# Fitting an antibody to the acidic and greasy face of a nucleotidyltransferase domain

How does one antibody satisfy both a cluster of carboxylates and a patch of exposed hydrocarbon? Acids need polar partners when buried, while greasy side chains need close-fitting cover. That was the problem posed by our target, a polymerase beta nucleotidyltransferase domain-containing protein from Bacillota. Every structure and binding effect here came from computation, not measurement.

The target: MSEKIYTIEEIKAILIKVLDNMPVYSVVLFGSYAKNCATKNSDLDFIIDTKENLKGFKLFSLITKIGDAFNKEVDAFEKSEIIENSRIDNEIKRTGVVVYEK

The starting antibody Fv: VH: EVQLVQSGAEVKKPGESLRISCKGSGYDFTGYSKTWVRQMPGKGLEWMGRIGRDGTTTNYSPSFQGHVTISADKSISTAYLQWSSLKASDTAMYYCARNGRYTPYVLEYWGQGTLVTVSS VL: DIQMTQSPSSLSASVGDRVTITCRASQSNVNGLNWYQQKPGKAPKLLIYAANALQSGVPSRFSGSGSGTDFTLTISSLQPEDFATYYCQQYGISKRWTFGQGTKVEIK

Co-folded model of the target and the binder:
């Protein structure tokens, strides 16, 4: 059930439907999926740019909706959480894949 | 009803091994990550580590990496915390908790705790 | 690493008082912050998740607010059963769970 390894194109297609009419401006995939080394147990890792229009429960609810659509655990973080020149910032710049843009 | 039932209190000596357990019921065990939290006597809560939904992928706090092992047996809906060699400083209350269904962010339900006493 | 600092470390208040506990994160986190209650001799219990969402079964006198680095738990009218220690907690991009040091609430 949660054992599927999604392709990038499948991720893009699902996000278009889930993010319809939401104040989400972009989504960048990172982590094992972006590095093409995901396994059946891999989480989906996203950087979501809402321009901080979704916070607290509203953002939590969006992340849960995404998780339900993929039937996967989702680690999603608002773009403003990225600290410039941090390890994760550098990983995203190197391997990140844009999977949604409004 | 969601329940997390932990194994009973343990009294051990330094150098001994120990495995404590956390059995989940009232939900699909494989749908949720599990987290272990330590509370030293009179102190606050400390995250120890997490095991993923399928019972194989682990993520440890640096403070506990190499000192404890987190595992699970999904066939009996049970998560484990294990020491190969206990120290007196391991004397504490240990809680298991269930993470959220699709989000690791929250610890939704907690076990009753297992008191581990390591006396030298 | 994200540090979580709670204020105050302890407080005494009377039944009926409005009690406010704050939690400050060393880095901004917009995914939300969780609050747990731990009564003496008991396991922690989730009160509030995602900064301001009340967990099922939690009395409405509890509320949460805040965003970014500054978060508040409020008990609008303190009851005798609210004698407990309260912890904030968050999960950040480092994929680590960080707890505040706790705030002990005592009833005068």
């Amino acid at each position: 059930m949660s054992e599927k390894i999604y392709t990038i194109e499948e991720i893009k297609a699902i996000l278009i439907k889930v993010l319809d009419n939401m104040p989400v401006y972009s989504v960048v995939l990172f982590g094992s999926y972006a590095k093409n080394c995901a396994t059946k147990n891999s989480d989906l890792d996203f950087i979501i740019d809402t321009k901080e229009n979704l916070k607290g429960f509203k953002l939590f609810s969006l992340i849960t909706k995404i998780g339900d659509a993929f039937n996967k655990e989702v680690d999603a973080f608002e773009k403003s959480e990225i600290i410039e020149n941090s390890r994760i910032d550098n990983e995203i710049k190197r391997t990140g894949v844009v999977v949604y843009e409004k | 009803e969601v329940q997390l039932v932990q194994s009973g209190a343990e009294v051990k000596k330094p150098g001994e091994s120990l495995r404590i357990s956390c059995k989940g019921s009232g939900y699909d065990f494989t749908g949720y990550s599990k987290t272990w939290v330590r509370q030293m006597p009179g102190k606050g809560l400390e995250w120890m580590g997490r095991i993923g939904r399928d019972g194989t992928t682990t993520n440890y706090s640096p403070s506990f990496q190499g000192h404890v092992t987190i595992s699970a047996d999904k066939s009996i809906s049970t998560a484990y915390l294990q020491w190969s060699s206990l120290k007196a400083s391991d004397t504490a209350m240990y809680y298991c908790a269930r993470n959220g269904r699709y989000t690791p962010y929250v610890l939704e339900y907690w076990g009753q705790g297992t008191l581990v006493t390591v006396s030298s | 690493d994200i540090q979580m600092t709670q204020s105050p470390s302890s407080l005494s208040a009377s039944v009926g008082d409005r009690v406010t506990i704050t939690c400050r994160a060393s880095q901004s986190n917009v995914n939300g912050l969780n609050w747990y209650q731990q009564k003496p001799g008991k396991a922690p219990k989730l009160l509030i998740y995602a900064a301001n969402a009340l967990q099922s079964g939690v009395p409405s006198r509890f509320s949460g607010s805040g965003s970014g680095t500054d978060f508040t738990l409020t008990i609008s009218s303190l009851q005798p059963e609210d004698f407990a220690t309260y912890y904030c907690q968050q999960y950040g991009i480092s994929k680590r769970w960080t707890f505040g040091q706790g705030t002990k609430v005592e009833i005068k």

Numbering runs sequentially along each chain. HC and LC mark the antibody's heavy and light chains, and unmarked residues belong to the target. Each design was compared with the baseline, the best design up to that point.

## HC Asp54Ser + LC Asn31His

HC Asp54, in CDR-H2, hydrogen-bonded to Asn41. LC Asn31, in CDR-L1, touched Leu59 and bonded to the Ala76 backbone. The predicted binding outcome, against the starting antibody, was a gain.

Both replacements preserved those contacts, and the histidine also reached Phe77 and hydrogen-bonded to Glu81. Its polar ring may have suited this mixed surface, or shedding a negative charge near an acidic target may have helped. This pair became the baseline.

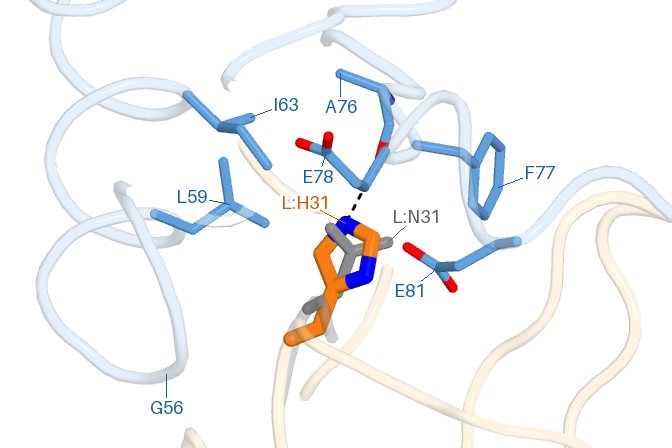
LC Asn31His near Leu59, Ala76, Phe77 and Glu81, with the old side chain gray, the new one orange and target residues blue. Only one of the repeated predictions is pictured each time, with dashes for its possible hydrogen bonds; the text follows the consensus of the predictions, so the two can differ.

## HC Val106Trp + LC Ala53Leu

HC Val106, in CDR-H3, grazed Phe60, and LC Ala53, in CDR-L2, lay against Phe57. The modelled consequence for complex formation was a large loss.

Both larger side chains met the same rings, but LC Tyr49 lost Phe57. The added bulk probably crowded an already covered patch.

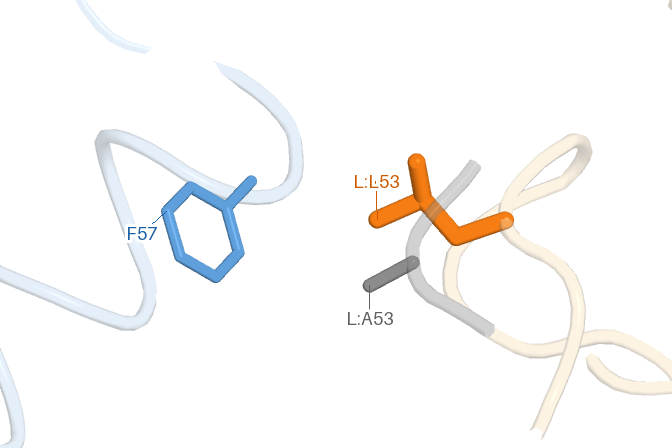
LC Ala53Leu beside Phe57.

## HC Tyr105Phe + LC Tyr49Ile

HC Tyr105, in CDR-H3, touched Ile63 and bonded to the Ala76 backbone, while the framework's LC Tyr49 covered Phe57 and Phe60. The takeaway: predicted binding deteriorated.

The phenylalanine contacted Phe60 and Ile63 without that hydrogen bond, and the isoleucine reached only Phe60. Thinner cover over Phe57 was a plausible cost, though neither replacement was tested alone.

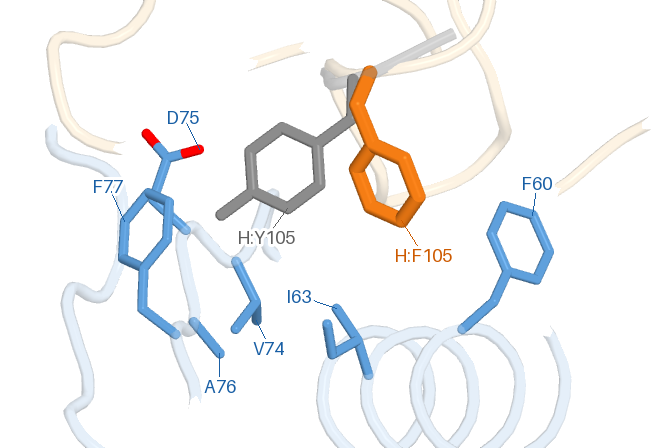
HC Tyr105Phe near Phe60, Ile63 and Ala76.

## HC Tyr102Ala + HC Tyr105Asp

Let's talk about these CDR-H3 tyrosines together. HC Tyr102 lay along Gly67, Asp68 and Asn71, hydrogen-bonded to Asp68, and paired backbones with Val74. HC Tyr105 met Ile63 and Ala76. Replacing both badly hurt predicted binding.

No reliable bound arrangement emerged. Presumably, stripping out a well-connected ring while putting an acid beside hydrophobic residues was too disruptive.

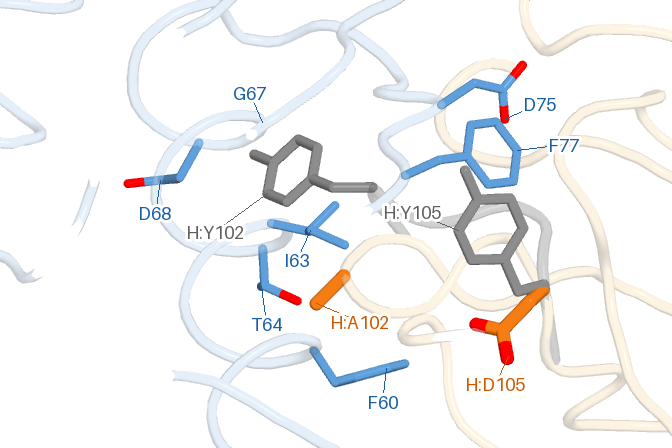
HC Tyr102Ala + HC Tyr105Asp overlaid on the baseline pose, near Phe60, Ile63, Gly67 and Asp68.

## HC Ser33Arg + HC Thr103Gly

HC Ser33, in CDR-H1, hydrogen-bonded to Glu73, and HC Thr103, in CDR-H3, rested on Ile63. Relative to the baseline, the computed binding outcome was a loss.

The arginine formed salt bridges with Asp43, Glu73 and Asp75, but the glycine made no lasting contact, and HC Tyr102 lost its bonds to Asp68 and Val74. Attractive charge pairs apparently could not pay for an unsettled CDR-H3.

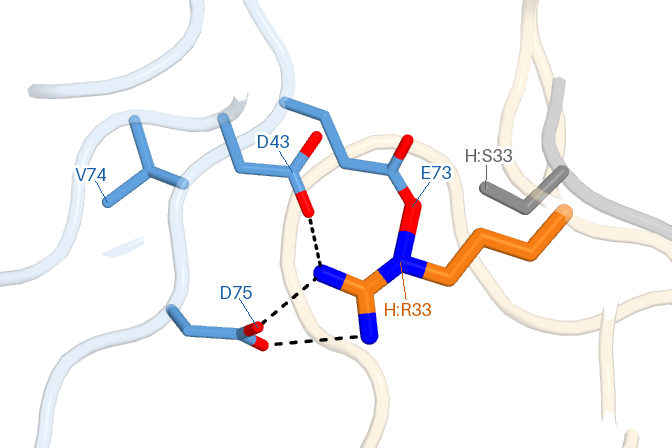
HC Ser33Arg facing Asp43, Glu73 and Asp75.

## HC Ser33Trp + HC Tyr102Met

HC Ser33 bonded to Glu73, while HC Tyr102 spanned Gly67, Asp68, Asn71 and Val74. For complex formation, the predicted consequence was a heavy loss.

The tryptophan still bonded to Glu73, but the methionine touched Thr64 instead, and HC Arg50 lost its salt bridges to Asp43 and Glu73. Either added bulk or the missing tyrosine could have shifted the antibody.

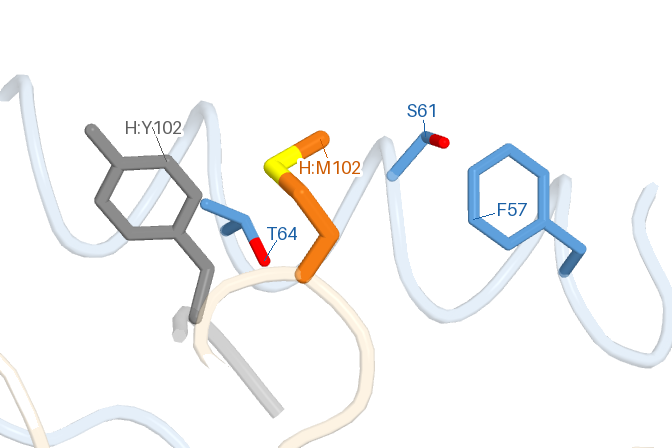
HC Tyr102Met near Phe57, Ser61 and Thr64, with the old binder overlaid on the new pose.

## LC Gln27Leu + LC Lys95Tyr

LC Gln27, in CDR-L1, only brushed Ile83, whereas LC Lys95, in CDR-L3, formed salt bridges with Asp45 and Asp75. Here the takeaway was that modelled binding deteriorated sharply.

The complex could not be placed with confidence. I suspect the missing lysine, since a neutral tyrosine cannot balance neighboring carboxylates.

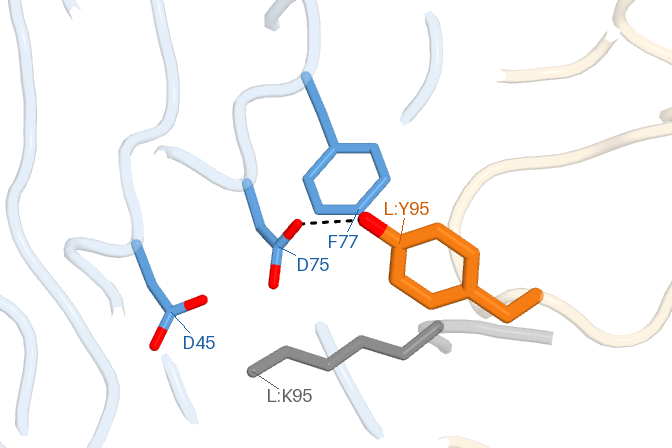
LC Lys95Tyr near Asp45, Asp75 and Phe77.

## HC Thr57Gly + LC Gln27Tyr

Let's turn to the periphery, where HC Thr57, in CDR-H2, skimmed Asn41 and LC Gln27 skimmed Ile83. These replacements hurt predicted binding.

The tyrosine settled against Ile83, the glycine made no stable contact, and HC Thr103 lost Ile63. Glycine may have loosened CDR-H2, but the contacts gave no clear explanation.

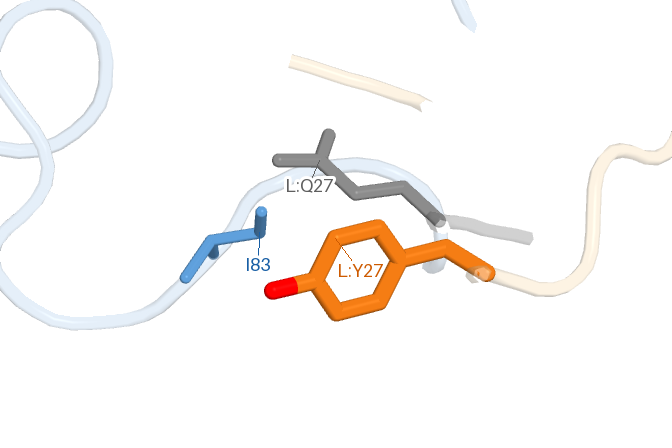
LC Gln27Tyr beside Ile83.

## HC Thr103Met + LC Ala50Ser

HC Thr103 touched Ile63, and LC Ala50, in CDR-L2, nestled against Gly56, Phe57 and Phe60. The expected binding outcome, against the baseline, was a large loss.

The methionine met Phe60 instead, the serine scarcely reached the alanine's partners, and HC Ser54 let go of Asn41. A longer side chain and a hydroxyl may both have fitted this greasy patch poorly.

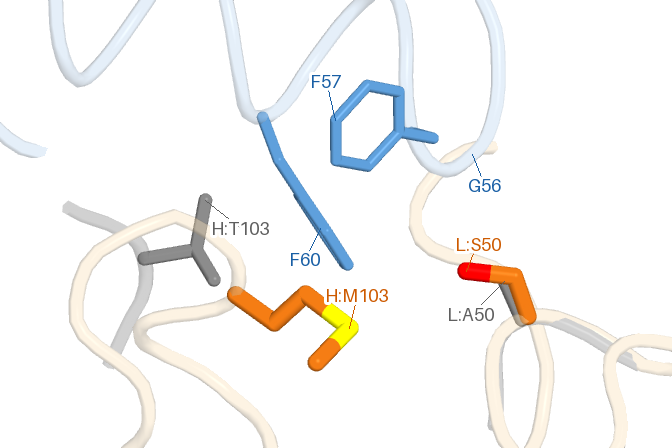
HC Thr103Met + LC Ala50Ser near Gly56, Phe57 and Phe60, with the old binder overlaid on the new pose.

## HC Pro104Lys + LC Asn52Asp

HC Pro104, in CDR-H3, leaned on Glu73, and LC Asn52, in CDR-L2, grazed Phe57. The computed consequence for complex formation was a gain.

The lysine formed salt bridges with Asp43 and Asp75, while the aspartate stayed marginal. Charge pairing was the likelier cause, and unlike the HC Ser33Arg design, this one kept the bonds of HC Tyr102. Both replacements entered the baseline.

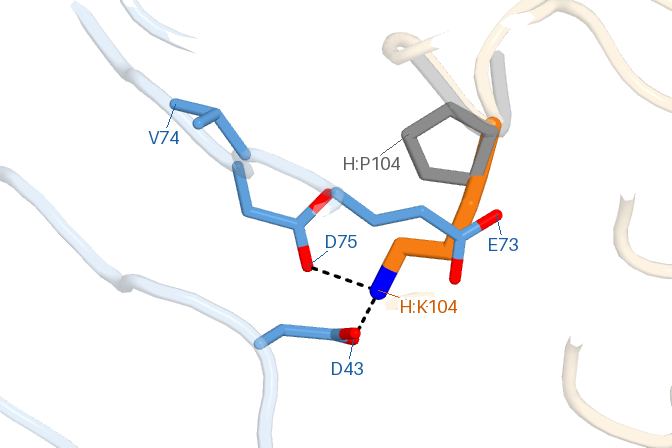
HC Pro104Lys facing Asp43, Glu73 and Asp75.

## LC Gln27Tyr + LC Ala50Asn

LC Gln27 now rested on Ile83. LC Ala50 sat against Gly56, Phe57 and Phe60, pairing backbones with Phe57. The takeaway this time: predicted binding deteriorated greatly.

The tyrosine found no lasting partner. The asparagine kept the alanine's neighbors and bonded to the Phe57 backbone, while HC Arg53 lost Asn71 and Glu73. As with serine, a polar group seemed ill-suited here, although LC Gln27Tyr had also appeared in an earlier loss.

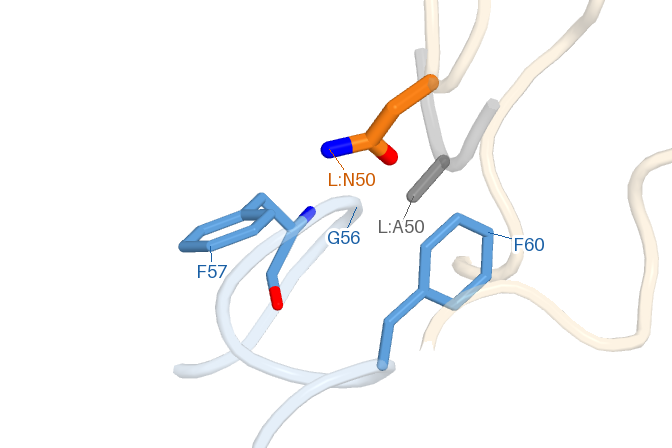
LC Ala50Asn beside Gly56, Phe57 and Phe60.

## HC Thr103Val + LC Val30Ser

Now let's talk about swapping polarity. HC Thr103 touched Phe60 and Ile63 in this baseline, while LC Val30, in CDR-L1, lay against Glu52, Glu78 and Glu81 and paired backbones with Gly56. The replacements helped modelled binding.

The valine kept the threonine's contacts, with a methyl replacing the hydroxyl. The serine retained Gly56 and hydrogen-bonded to Glu81, which LC His31 released. Each plausibly matched its surroundings better, and the pair was carried forward.

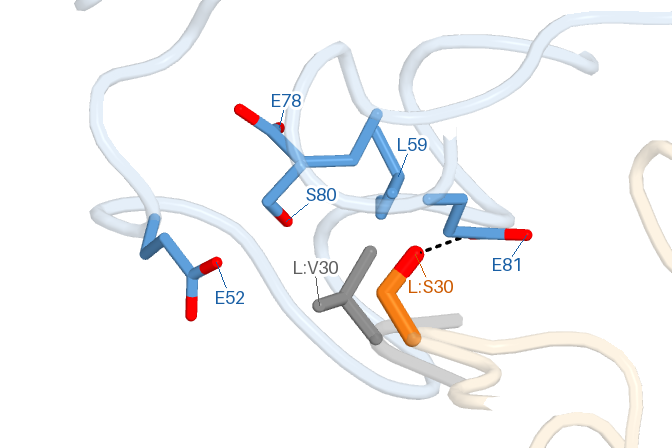
LC Val30Ser near Glu52, Glu78 and Glu81.

## LC Gly32Ser + LC Gly92Ser

LC Gly32, in CDR-L1, had no regular partner, and LC Gly92, in CDR-L3, brushed Phe77 and Glu81. Compared with the baseline, the predicted binding outcome was a wash.

Neither serine engaged the target firmly, which probably explained the indifference. The baseline stood.

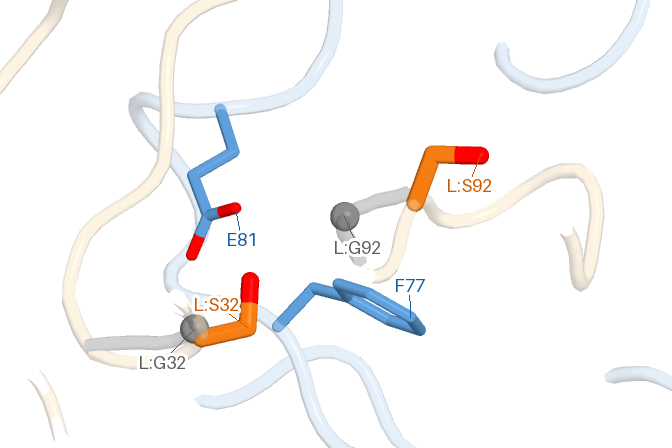
LC Gly32Ser + LC Gly92Ser near Phe77 and Glu81.

## HC Gly100Thr + HC Tyr105Gly

In CDR-H3, HC Gly100 grazed Glu73, and HC Tyr105 by now touched only Phe60. The computed consequence for complex formation was essentially no difference.

The threonine skimmed Phe60 and Glu73, the glycine lost contact, and HC Tyr102 gained Thr64. The ring of HC Tyr105 thus appeared dispensable in this setting, cautioning against blaming its removal for earlier losses. The baseline was retained.

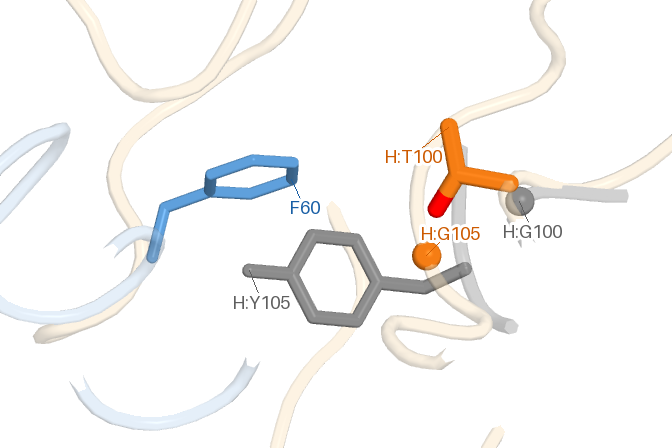
HC Gly100Thr + HC Tyr105Gly near Phe60.

## HC Gly31Asp + LC Gly92Ser

HC Gly31, in CDR-H1, had no stable contact, and LC Gly92 brushed Phe77 and Glu81. The takeaway: expected binding held steady.

The aspartate bonded to the Met1 backbone, and the serine only skimmed Phe77. A bond to a presumably mobile terminus seemed worth little, and neither replacement was kept.

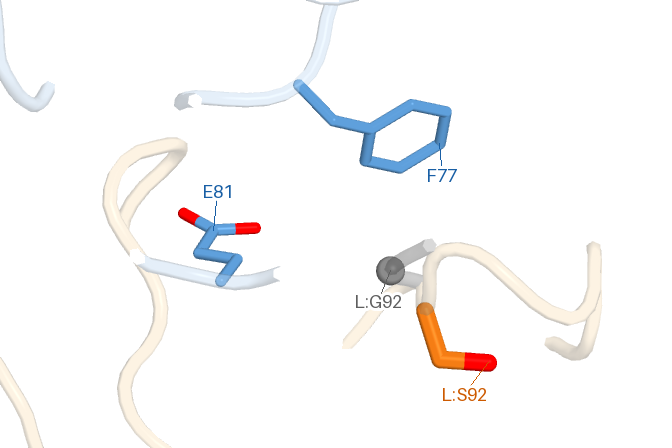
LC Gly92Ser near Phe77 and Glu81.

## What the target wanted

The best design combined HC Asp54Ser + HC Thr103Val + HC Pro104Lys with LC Val30Ser + LC Asn31His + LC Asn52Asp. It had a confidently modelled interface and was predicted to bind far better than the start.

Its sequence: VH: EVQLVQSGAEVKKPGESLRISCKGSGYDFTGYSKTWVRQMPGKGLEWMGRIGRSGTTTNYSPSFQGHVTISADKSISTAYLQWSSLKASDTAMYYCARNGRYVKYVLEYWGQGTLVTVSS VL: DIQMTQSPSSLSASVGDRVTITCRASQSNSHGLNWYQQKPGKAPKLLIYAADALQSGVPSRFSGSGSGTDFTLTISSLQPEDFATYYCQQYGISKRWTFGQGTKVEIK

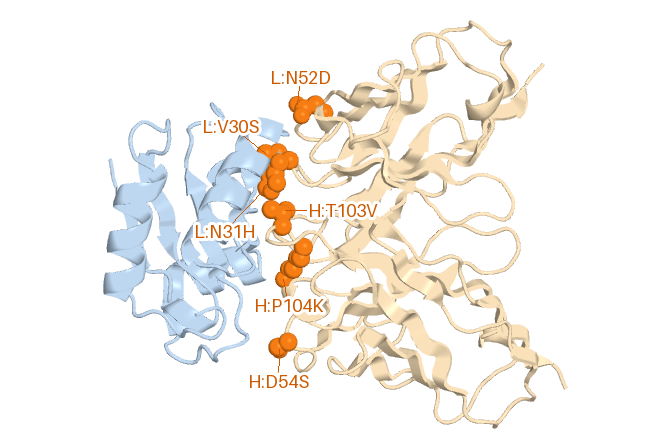
The final complex, with the target pale blue, the binder pale orange and side chains differing from the start as orange spheres.

Because replacements came in pairs, individual preferences remained inferences. The predictions favored positive charge facing Asp43, Asp45 and Asp75, supplied by HC Lys104 and LC Lys95, and small hydroxyl side chains at HC Ser33, HC Ser54 and LC Ser30, facing Glu73, Asn41 and Glu81 respectively. They favored HC Tyr102 along Gly67 and Asp68, and a polar ring, LC His31, by Leu59 and Ala76.

Over Phe57, Phe60 and Ile63, they favored the aromatic LC Tyr49 alongside compact nonpolar residues: LC Ala50, LC Ala53, HC Val103 and HC Val106. Designs fared worse when they crowded that patch, made LC Ala50 polar, enlarged HC Ser33, or gave up HC Tyr102 or LC Lys95. Extra contacts were no guarantee of better predicted binding, especially when established ones were lost.